The target is dihydropteridine reductase from a flatworm (Platyhelminthes), possibly a single domain of the enzyme. The binding site spans several helices, neighbouring loops and the edge of a β-sheet.

Target sequence: MELTWKQSVWSSSIASAIATKHLASGGLLVLSGAESALNGTPNMLGYGMAKAAVHHLTKSLAMKGSGLPNSCDVTAILPIILDTPMNRKWMPNADRSTWTPLEFVAQLFHKWIDNSDRPTSGSLIKLVTKDGQTECISV

Starting minibinder, 79 residues: SEELRKFFRALLVENGFIEEDSSDEEVDAYIRYYAEMQKALFELMGYSDDEIKDKKPRPIVDIDLAEAAAEVLRYKALQ

Here is the predicted structure of the unmutated complex.
Amino acid sequence: MELTWKQSVWSSSIASAIATKHLASGGLLVLSGAESALNGTPNMLGYGMAKAAVHHLTKSLAMKGSGLPNSCDVTAILPIILDTPMNRKWMPNADRSTWTPLEFVAQLFHKWIDNSDRPTSGSLIKLVTKDGQTECISV
Amino acid sequence: SEELRKFFRALLVENGFIEEDSSDEEVDAYIRYYAEMQKALFELMGYSDDEIKDKKPRPIVDIDLAEAAAEVLRYKALQ
């Protein structure tokens, strides 16, 4: 439990630290939250705490004085479940019509880096997929 | 670079992933891993190897997402 929590927080801490030192003007930092951590997670206490911390970090980094360059934006994506080979292996019988493709996420980042429909800095963006169509919902 | 290694060492030590006296090679292995995962994401975004080398604008992204992208690319290559 402690190691798993450290690994989740470490991922976001590393990305944030790199961004504060190296992100170019107009740049974008994207952190990995989770839709489930917008509420309590009684069967995943460590995971829920870690992702809630990422949501808080995202909001904090967007505030003046955080260390993130003022000309840069930070946002978090909050997927419900991503369509990855590992998730397919663990849940082979699940209805994947609600799973968000990584290709969609990558194309979304491409659009955001080109400053097309980029979220307001500090935003938490839910990714809700239905029948292969993914909606981005600002929290 | 030596500045990048010093930066990564401090961060990895702070988070308990290595000891302060860990070898330079161990720190460099983490740096290479991080760069490889980020490259996988950029490939999934549609960047060519040349665009990555030319430092085409790109986000800094949580390594969890970069690792997911690498998993997807590896799976596709086996198809």
């Amino acid at each position: 439990m402690e190691l798993t929590w450290k690994q989740s927080v470490w991922s976001s801490s590393i990305a944030s630290a790199i961004a504060t030192k190296h992100l170019a003007s107009g740049g974008l930092l994207v952190l990995s939250g989770a839709e489930s951590a917008l509420n309590g997670t009684p069967n995943m206490l460590g995971y829920g705490m870690a992702k809630a911390a990422v949501h808080h970090l995202t909001k904090s980094l967007a505030m003046k004085g955080s260390g993130l360059p003022n000309s840069c934006d930070v946002t978090a994506i909050l997927p419900i479940i991503l369509d990855t080979p590992m998730n397919r292996k663990w849940m082979p019988n699940a209805d994947r019509s609600t799973w968000t493709p990584l290709e969609f996420v990558a194309q979304l980042f491409h659009k955001w880096i080109d400053n097309s429909d980029r979220p307001t800095s500090g935003s938490l963006i839910k990714l809700v997929t239905k029948d292969g169509q993914t909606e981005c919902i600002s929290v | 670079s030596e500045e990048l290694r010093k930066f990564f060492r401090a961060l990895l030590v702070e988070n308990g992933f290595i000891e302060e006296d860990s070898s330079d090679e161990e720190v460099d292995a983490y740096i290479r891993y991080y760069a490889e995962m980020q490259k996988a994401l950029f490939e999934l975004m549609g960047y060519s190897d040349d665009e990555i080398k030319d430092k085409k604008p790109r986000p800094i992204v949580d390594i969890d997402l970069a690792e997911a992208a690498a998993e997807v690319l590896r799976y596709k290559a086996l198809q």

All structures and outcomes here are computed predictions, with nothing measured in a laboratory. Each mutant is made from and compared with the reference, the best design so far, which is initially the starting minibinder.

## Mutant 1

F7M/V72E is predicted to bind far worse and is discarded. Binder M7 keeps the phenylalanine's contacts with target A17 and I18 but loses K21. Binder E72 still touches target L102 and gains a salt bridge with R88, but brings a negative charge close to E103. Either the missing ring or charge repulsion could be responsible.

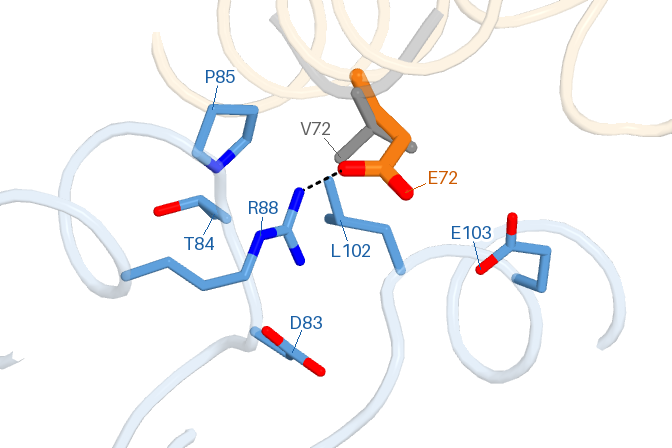
V72E near target R88, L102 and E103, with the old side chain gray, the new one orange and target residues blue. Dashes in these pictures mark polar contacts in a single prediction; the text counts only contacts that most of the models share.

## Mutant 2

M45S/D64V gives a large predicted loss, and the reference stands. Binder M45 originally lies against target A106, F109 and H110, while binder D64 only grazes target S11 and K51. Serine is probably too small and polar to replace methionine, but the mutant cannot be placed reliably, so its contacts are unknown.

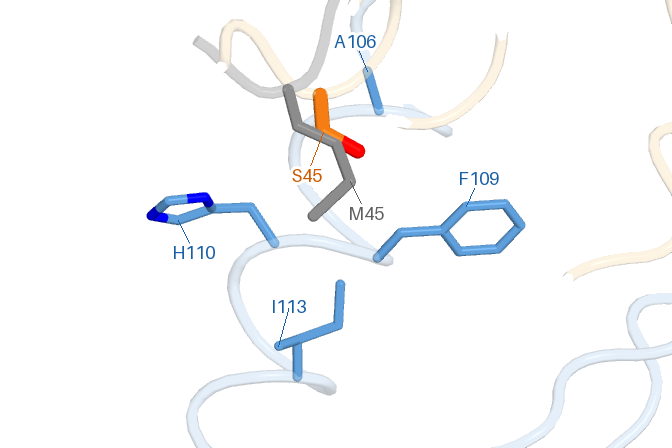
M45S beside target A106, F109, H110 and I113.

## Mutant 3

N15H/Y47A is a much poorer predicted binder and is not kept. In the reference, binder N15 touches target W10, and the binder's loop residue Y47 rests on target H110. Removing the tyrosine ring may be costly, although without a dependable model of this complex neither edit can be singled out.

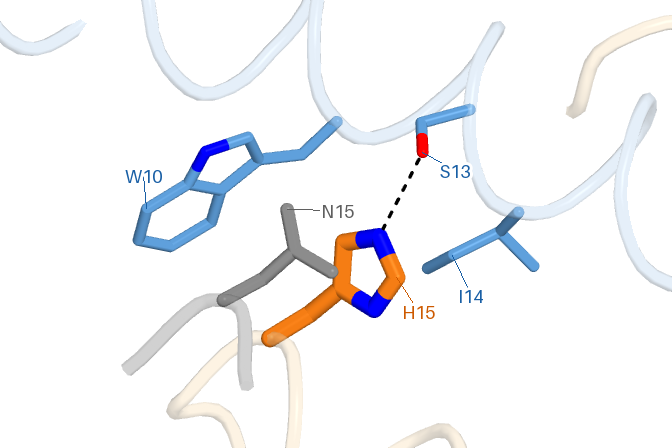
N15H beside target W10, S13 and I14.

## Mutant 4

Y47F/P59M/I63L/D64E is predicted to bind better and becomes the reference. Binder F47 retains target H110 and adds I113. In the binder's strand, M59 exchanges the proline's contact with target L28 for V30 and F109, keeping I113. Binder L63 preserves a backbone hydrogen bond to target S11, and the longer binder E64 forms a salt bridge with target K51. Both fuller hydrophobic packing and the new charge pair plausibly help.

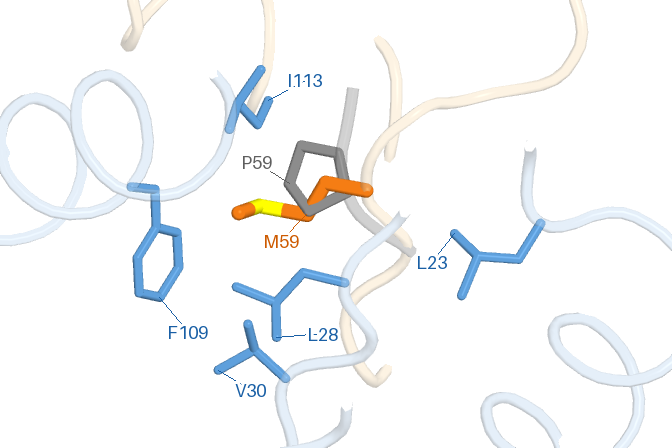
P59M among target L28, V30, F109 and I113.

## Mutant 5

F17L/R58G yields a predicted gain, and both edits are carried forward. Binder L17 touches target W10, as the phenylalanine does. Binder G58 keeps the backbone hydrogen bond with target L28 but gives up the arginine's contact with I113 and salt bridge with D114. Binder K55 takes over both interactions, which may compensate, though the exchange does not clearly explain a gain.

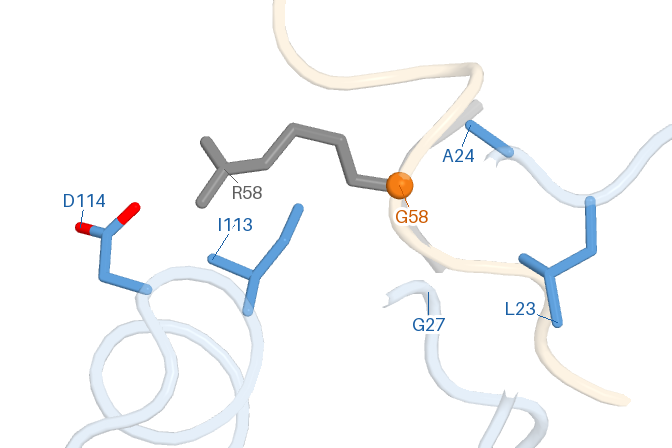
R58G near target A24, G27, I113 and D114.

## Mutant 6

K55G/V72P is predicted to bind much more weakly and is dropped. Glycine at binder position 55 removes the lysine's interactions with target I113 and D114. Binder P72 retains target L102 and adds P85, but proline lacks a backbone amide hydrogen and may destabilize the binder's fourth helix. Either edit could account for the loss.

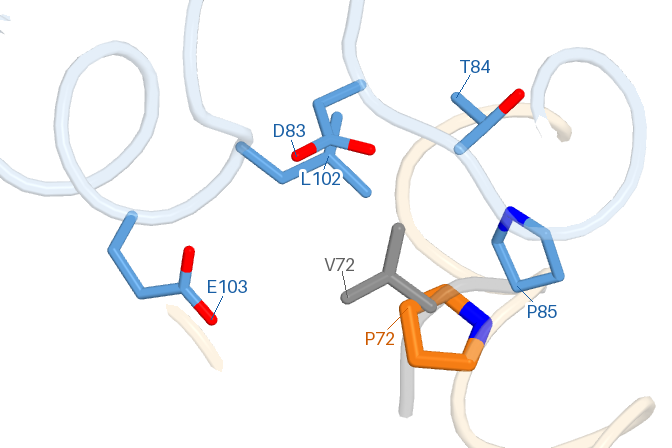
V72P near target P85, L102 and E103.

## Mutant 7

M59V/E64D is a poorer predicted binder, leaving the reference in place. Binder V59 keeps target I113 but no longer reaches F109. Binder D64 preserves the salt bridge with target K51 but stops touching S32. Binder K55 also loses target I113 and D114. The shorter side chains may fill the site less well.

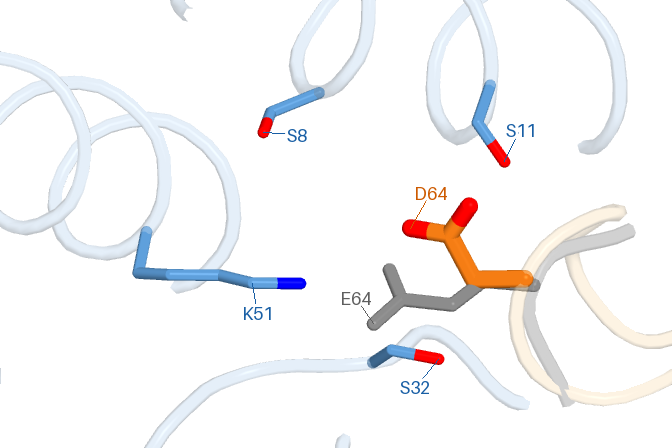
E64D among target S8, S11, S32 and K51.

## Mutant 8

I60L is predicted to bind worse and is set aside. In the binder's strand, leucine maintains backbone pairing with target L28 and V30 and contacts with A15, I18, A19 and L29, but loses L23. Binder K55 disengages, and binder P57 loses its backbone hydrogen bond with target A24. Since the two side chains are isomers, this pocket appears sensitive to shape.

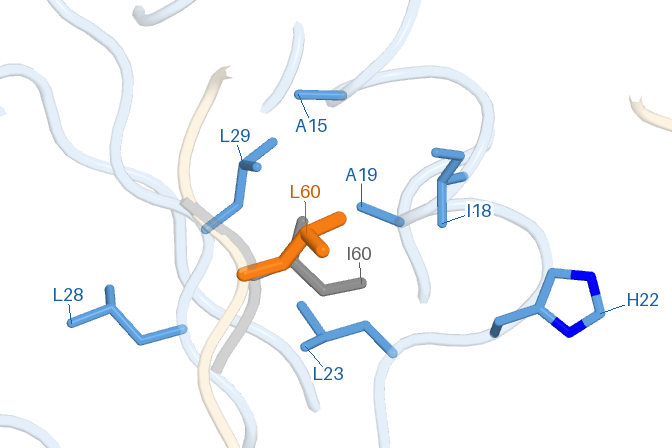
I60L among target A15, I18, A19, L23 and L29.

## Mutant 9

F42L produces a predicted loss and is not retained. F42, in the binder's second helix, leans on target I113, whereas leucine makes no lasting target contact. Binder K55 again loses target I113 and D114. The larger ring probably helps organize the packing here.

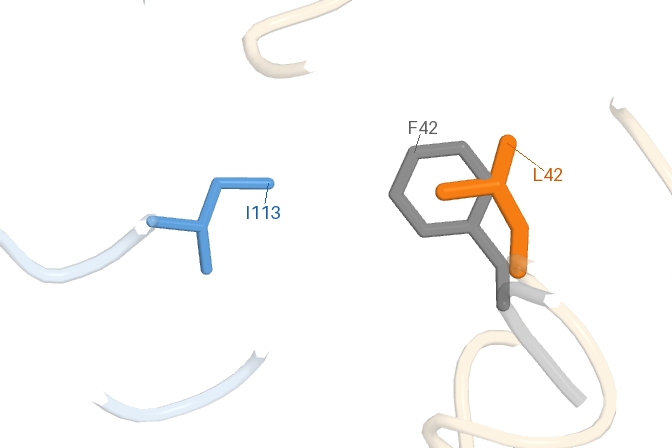
F42L near target I113.

## Mutant 10

L11Y/L44F/L63R/L65Q is predicted to bind far worse and is discarded. Binder Y11 keeps target I14 but trades A17 for W10. Binder F44 adds target E103 to its neighbours, and binder R63 keeps the backbone hydrogen bond to target S11. Binder Q65 hydrogen-bonds to target S32 and still touches I77, but loses F109. A polar amide may suit that partly hydrophobic spot poorly, although four simultaneous edits leave the cause uncertain.

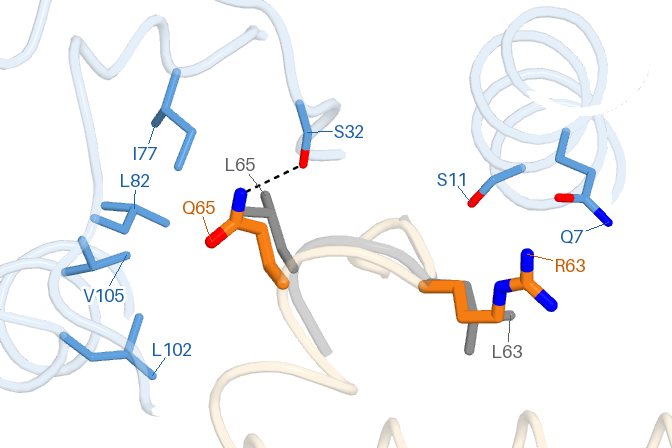
L65Q and L63R with target S11, S32, I77 and L102.

## Mutant 11

E64D/E67D gives a large predicted loss, so the reference stays. Binder D64 holds the salt bridge with target K51 but loses the S32 contact and the backbone hydrogen bond to S11. Binder position 67 has no stable target contact with either side chain, while neighbouring A68 loses target L102. Both mutants containing E64D fare worse, suggesting that glutamate's reach matters, though neither isolates it.

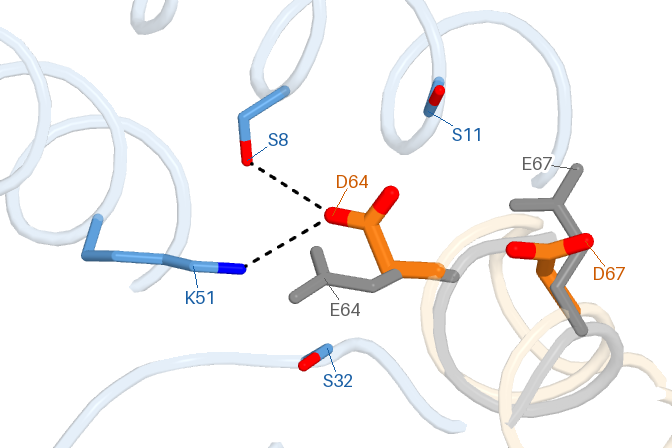
E64D and E67D with target S8, S11, S32 and K51.

## Mutant 12

L44E is a far poorer predicted binder and is dropped. Binder L44 sits against target L102 and A106. Glutamate loses both contacts and lies near the negatively charged target E103, and binder A68 also parts from target L102. Lost hydrophobic packing together with repulsion is the likely explanation.

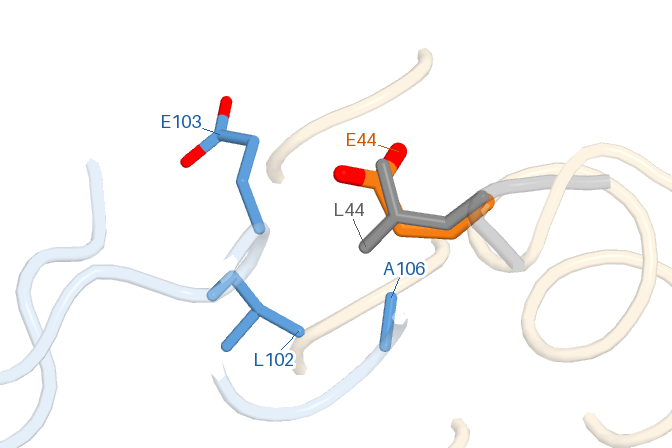
L44E beside target L102, E103 and A106.

## Mutant 13

P57I/G58L/A68W/V72Y leaves predicted binding about the same, and the reference is kept. Binder I57 and L58 preserve their backbone hydrogen bonds and add packing against target A24 and I113, respectively. Both binder W68 and Y72 retain target L102, with the former also reaching L82 and T84 and the latter hydrogen-bonding to E103. The extra contacts bring no net benefit, perhaps because gains and costs cancel.

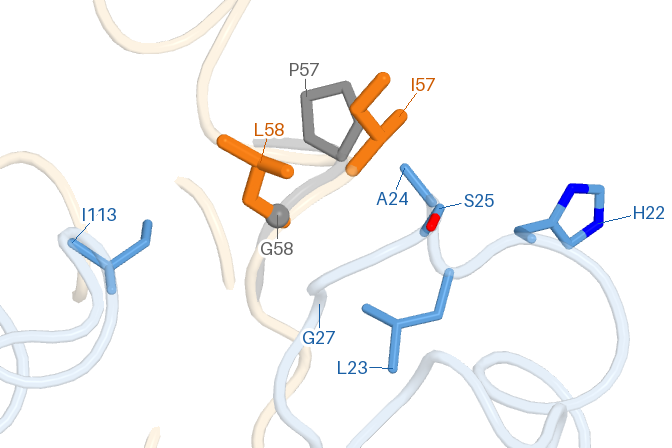
G58L and P57I near target L23, A24, G27 and I113.

## Mutant 14

G58F is predicted to bind more tightly and becomes the reference. Binder F58 retains the backbone hydrogen bond with target L28 and lays its ring against the target loop at A24 and G27. Those small residues probably leave room for a flat aromatic group. Elsewhere, binder D62 gains a hydrogen bond to target S11 and loses one to the S32 backbone.

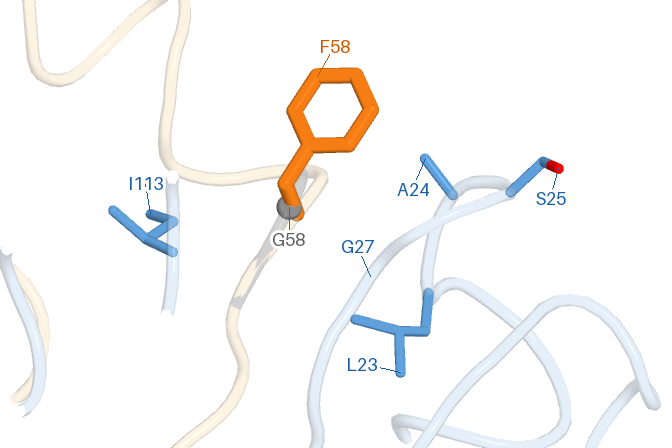
G58F near target A24, S25, G27 and I113.

## Mutant 15

F7D/L12F/F42I/D62V is predicted to bind much worse and is not kept. Binder D7 forms a salt bridge with target K21 but abandons A17 and I18. Binder F12 sits more closely against target I14, whereas binder I42 loses target I113, as leucine does in mutant 9. Binder V62 keeps backbone pairing with target V30 but lacks the aspartate's hydrogen bonds to S11 and the S12 backbone. Several of these losses may contribute.

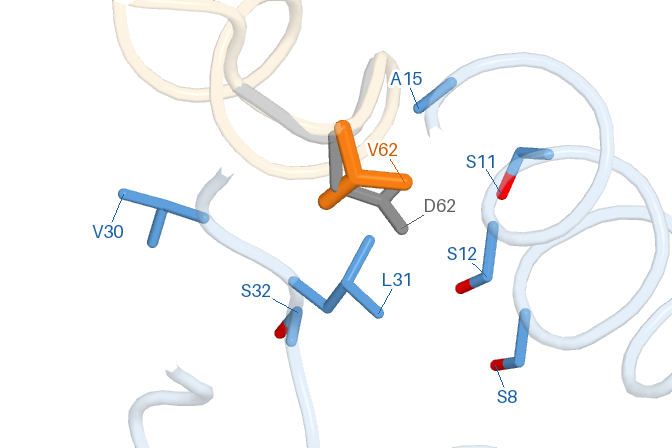
D62V among target S11, S12, A15, V30, L31 and S32.

## Mutant 16

Y75E is predicted to bind about as well as the reference, which remains in place. Both side chains touch target P85, although nearby binder E71 loses its packing against target M86. This position in the binder's fourth helix apparently does not require a ring.

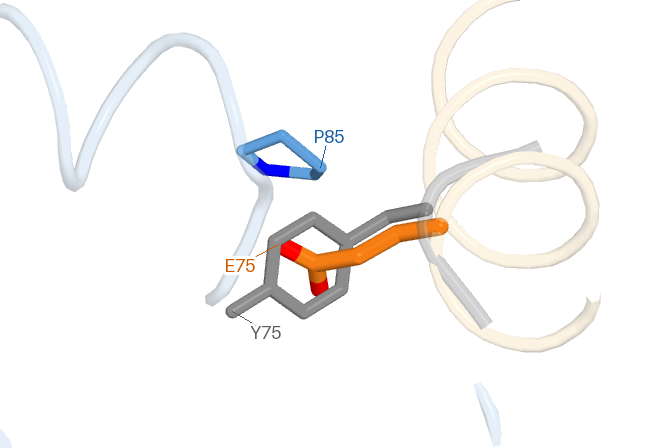
Y75E beside target P85.

## Final design

The best design is mutant 14, a far better predicted binder than the start. It carries F17L/Y47F/R58F/P59M/I63L/D64E, with position 58 passing through glycine.

Final sequence: SEELRKFFRALLVENGLIEEDSSDEEVDAYIRYYAEMQKALFELMGFSDDEIKDKKPFMIVDLELAEAAAEVLRYKALQ

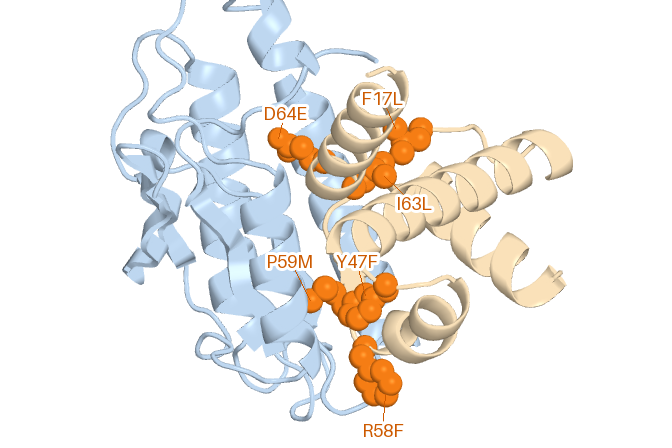
The final complex, with the target pale blue, the binder pale orange and side chains that differ from the start as orange spheres.

## What the target wants

The predictions favor a binder whose backbone at positions 57–62 hydrogen-bonds with target A24, L28 and V30. Single edits support phenylalanine over glycine at binder position 58, against the target loop, and isoleucine over leucine at 60, in the adjacent hydrophobic pocket.

They also favor nonpolar side chains along the target helix from L102 to I113. The evidence is direct for binder F42 and L44, and comes from combined edits for M45, F47 and M59. Combined edits likewise suggest keeping binder F7 against target A17 and I18, and binder L65 against target I77. The favored polar groups, none tested alone, are binder D62 near target S11 and S12, binder E64 reaching target S32 and K51, and binder K55 paired with target D114.

The predictions argue against an acid at binder position 44, and possibly at 72, since both lie near target E103. They also caution against shortening the hydrophobic anchors and, less certainly, placing proline in the fourth helix. Binder position 75 tolerates glutamate, and extra bulk or contacts do not by themselves ensure better predicted binding.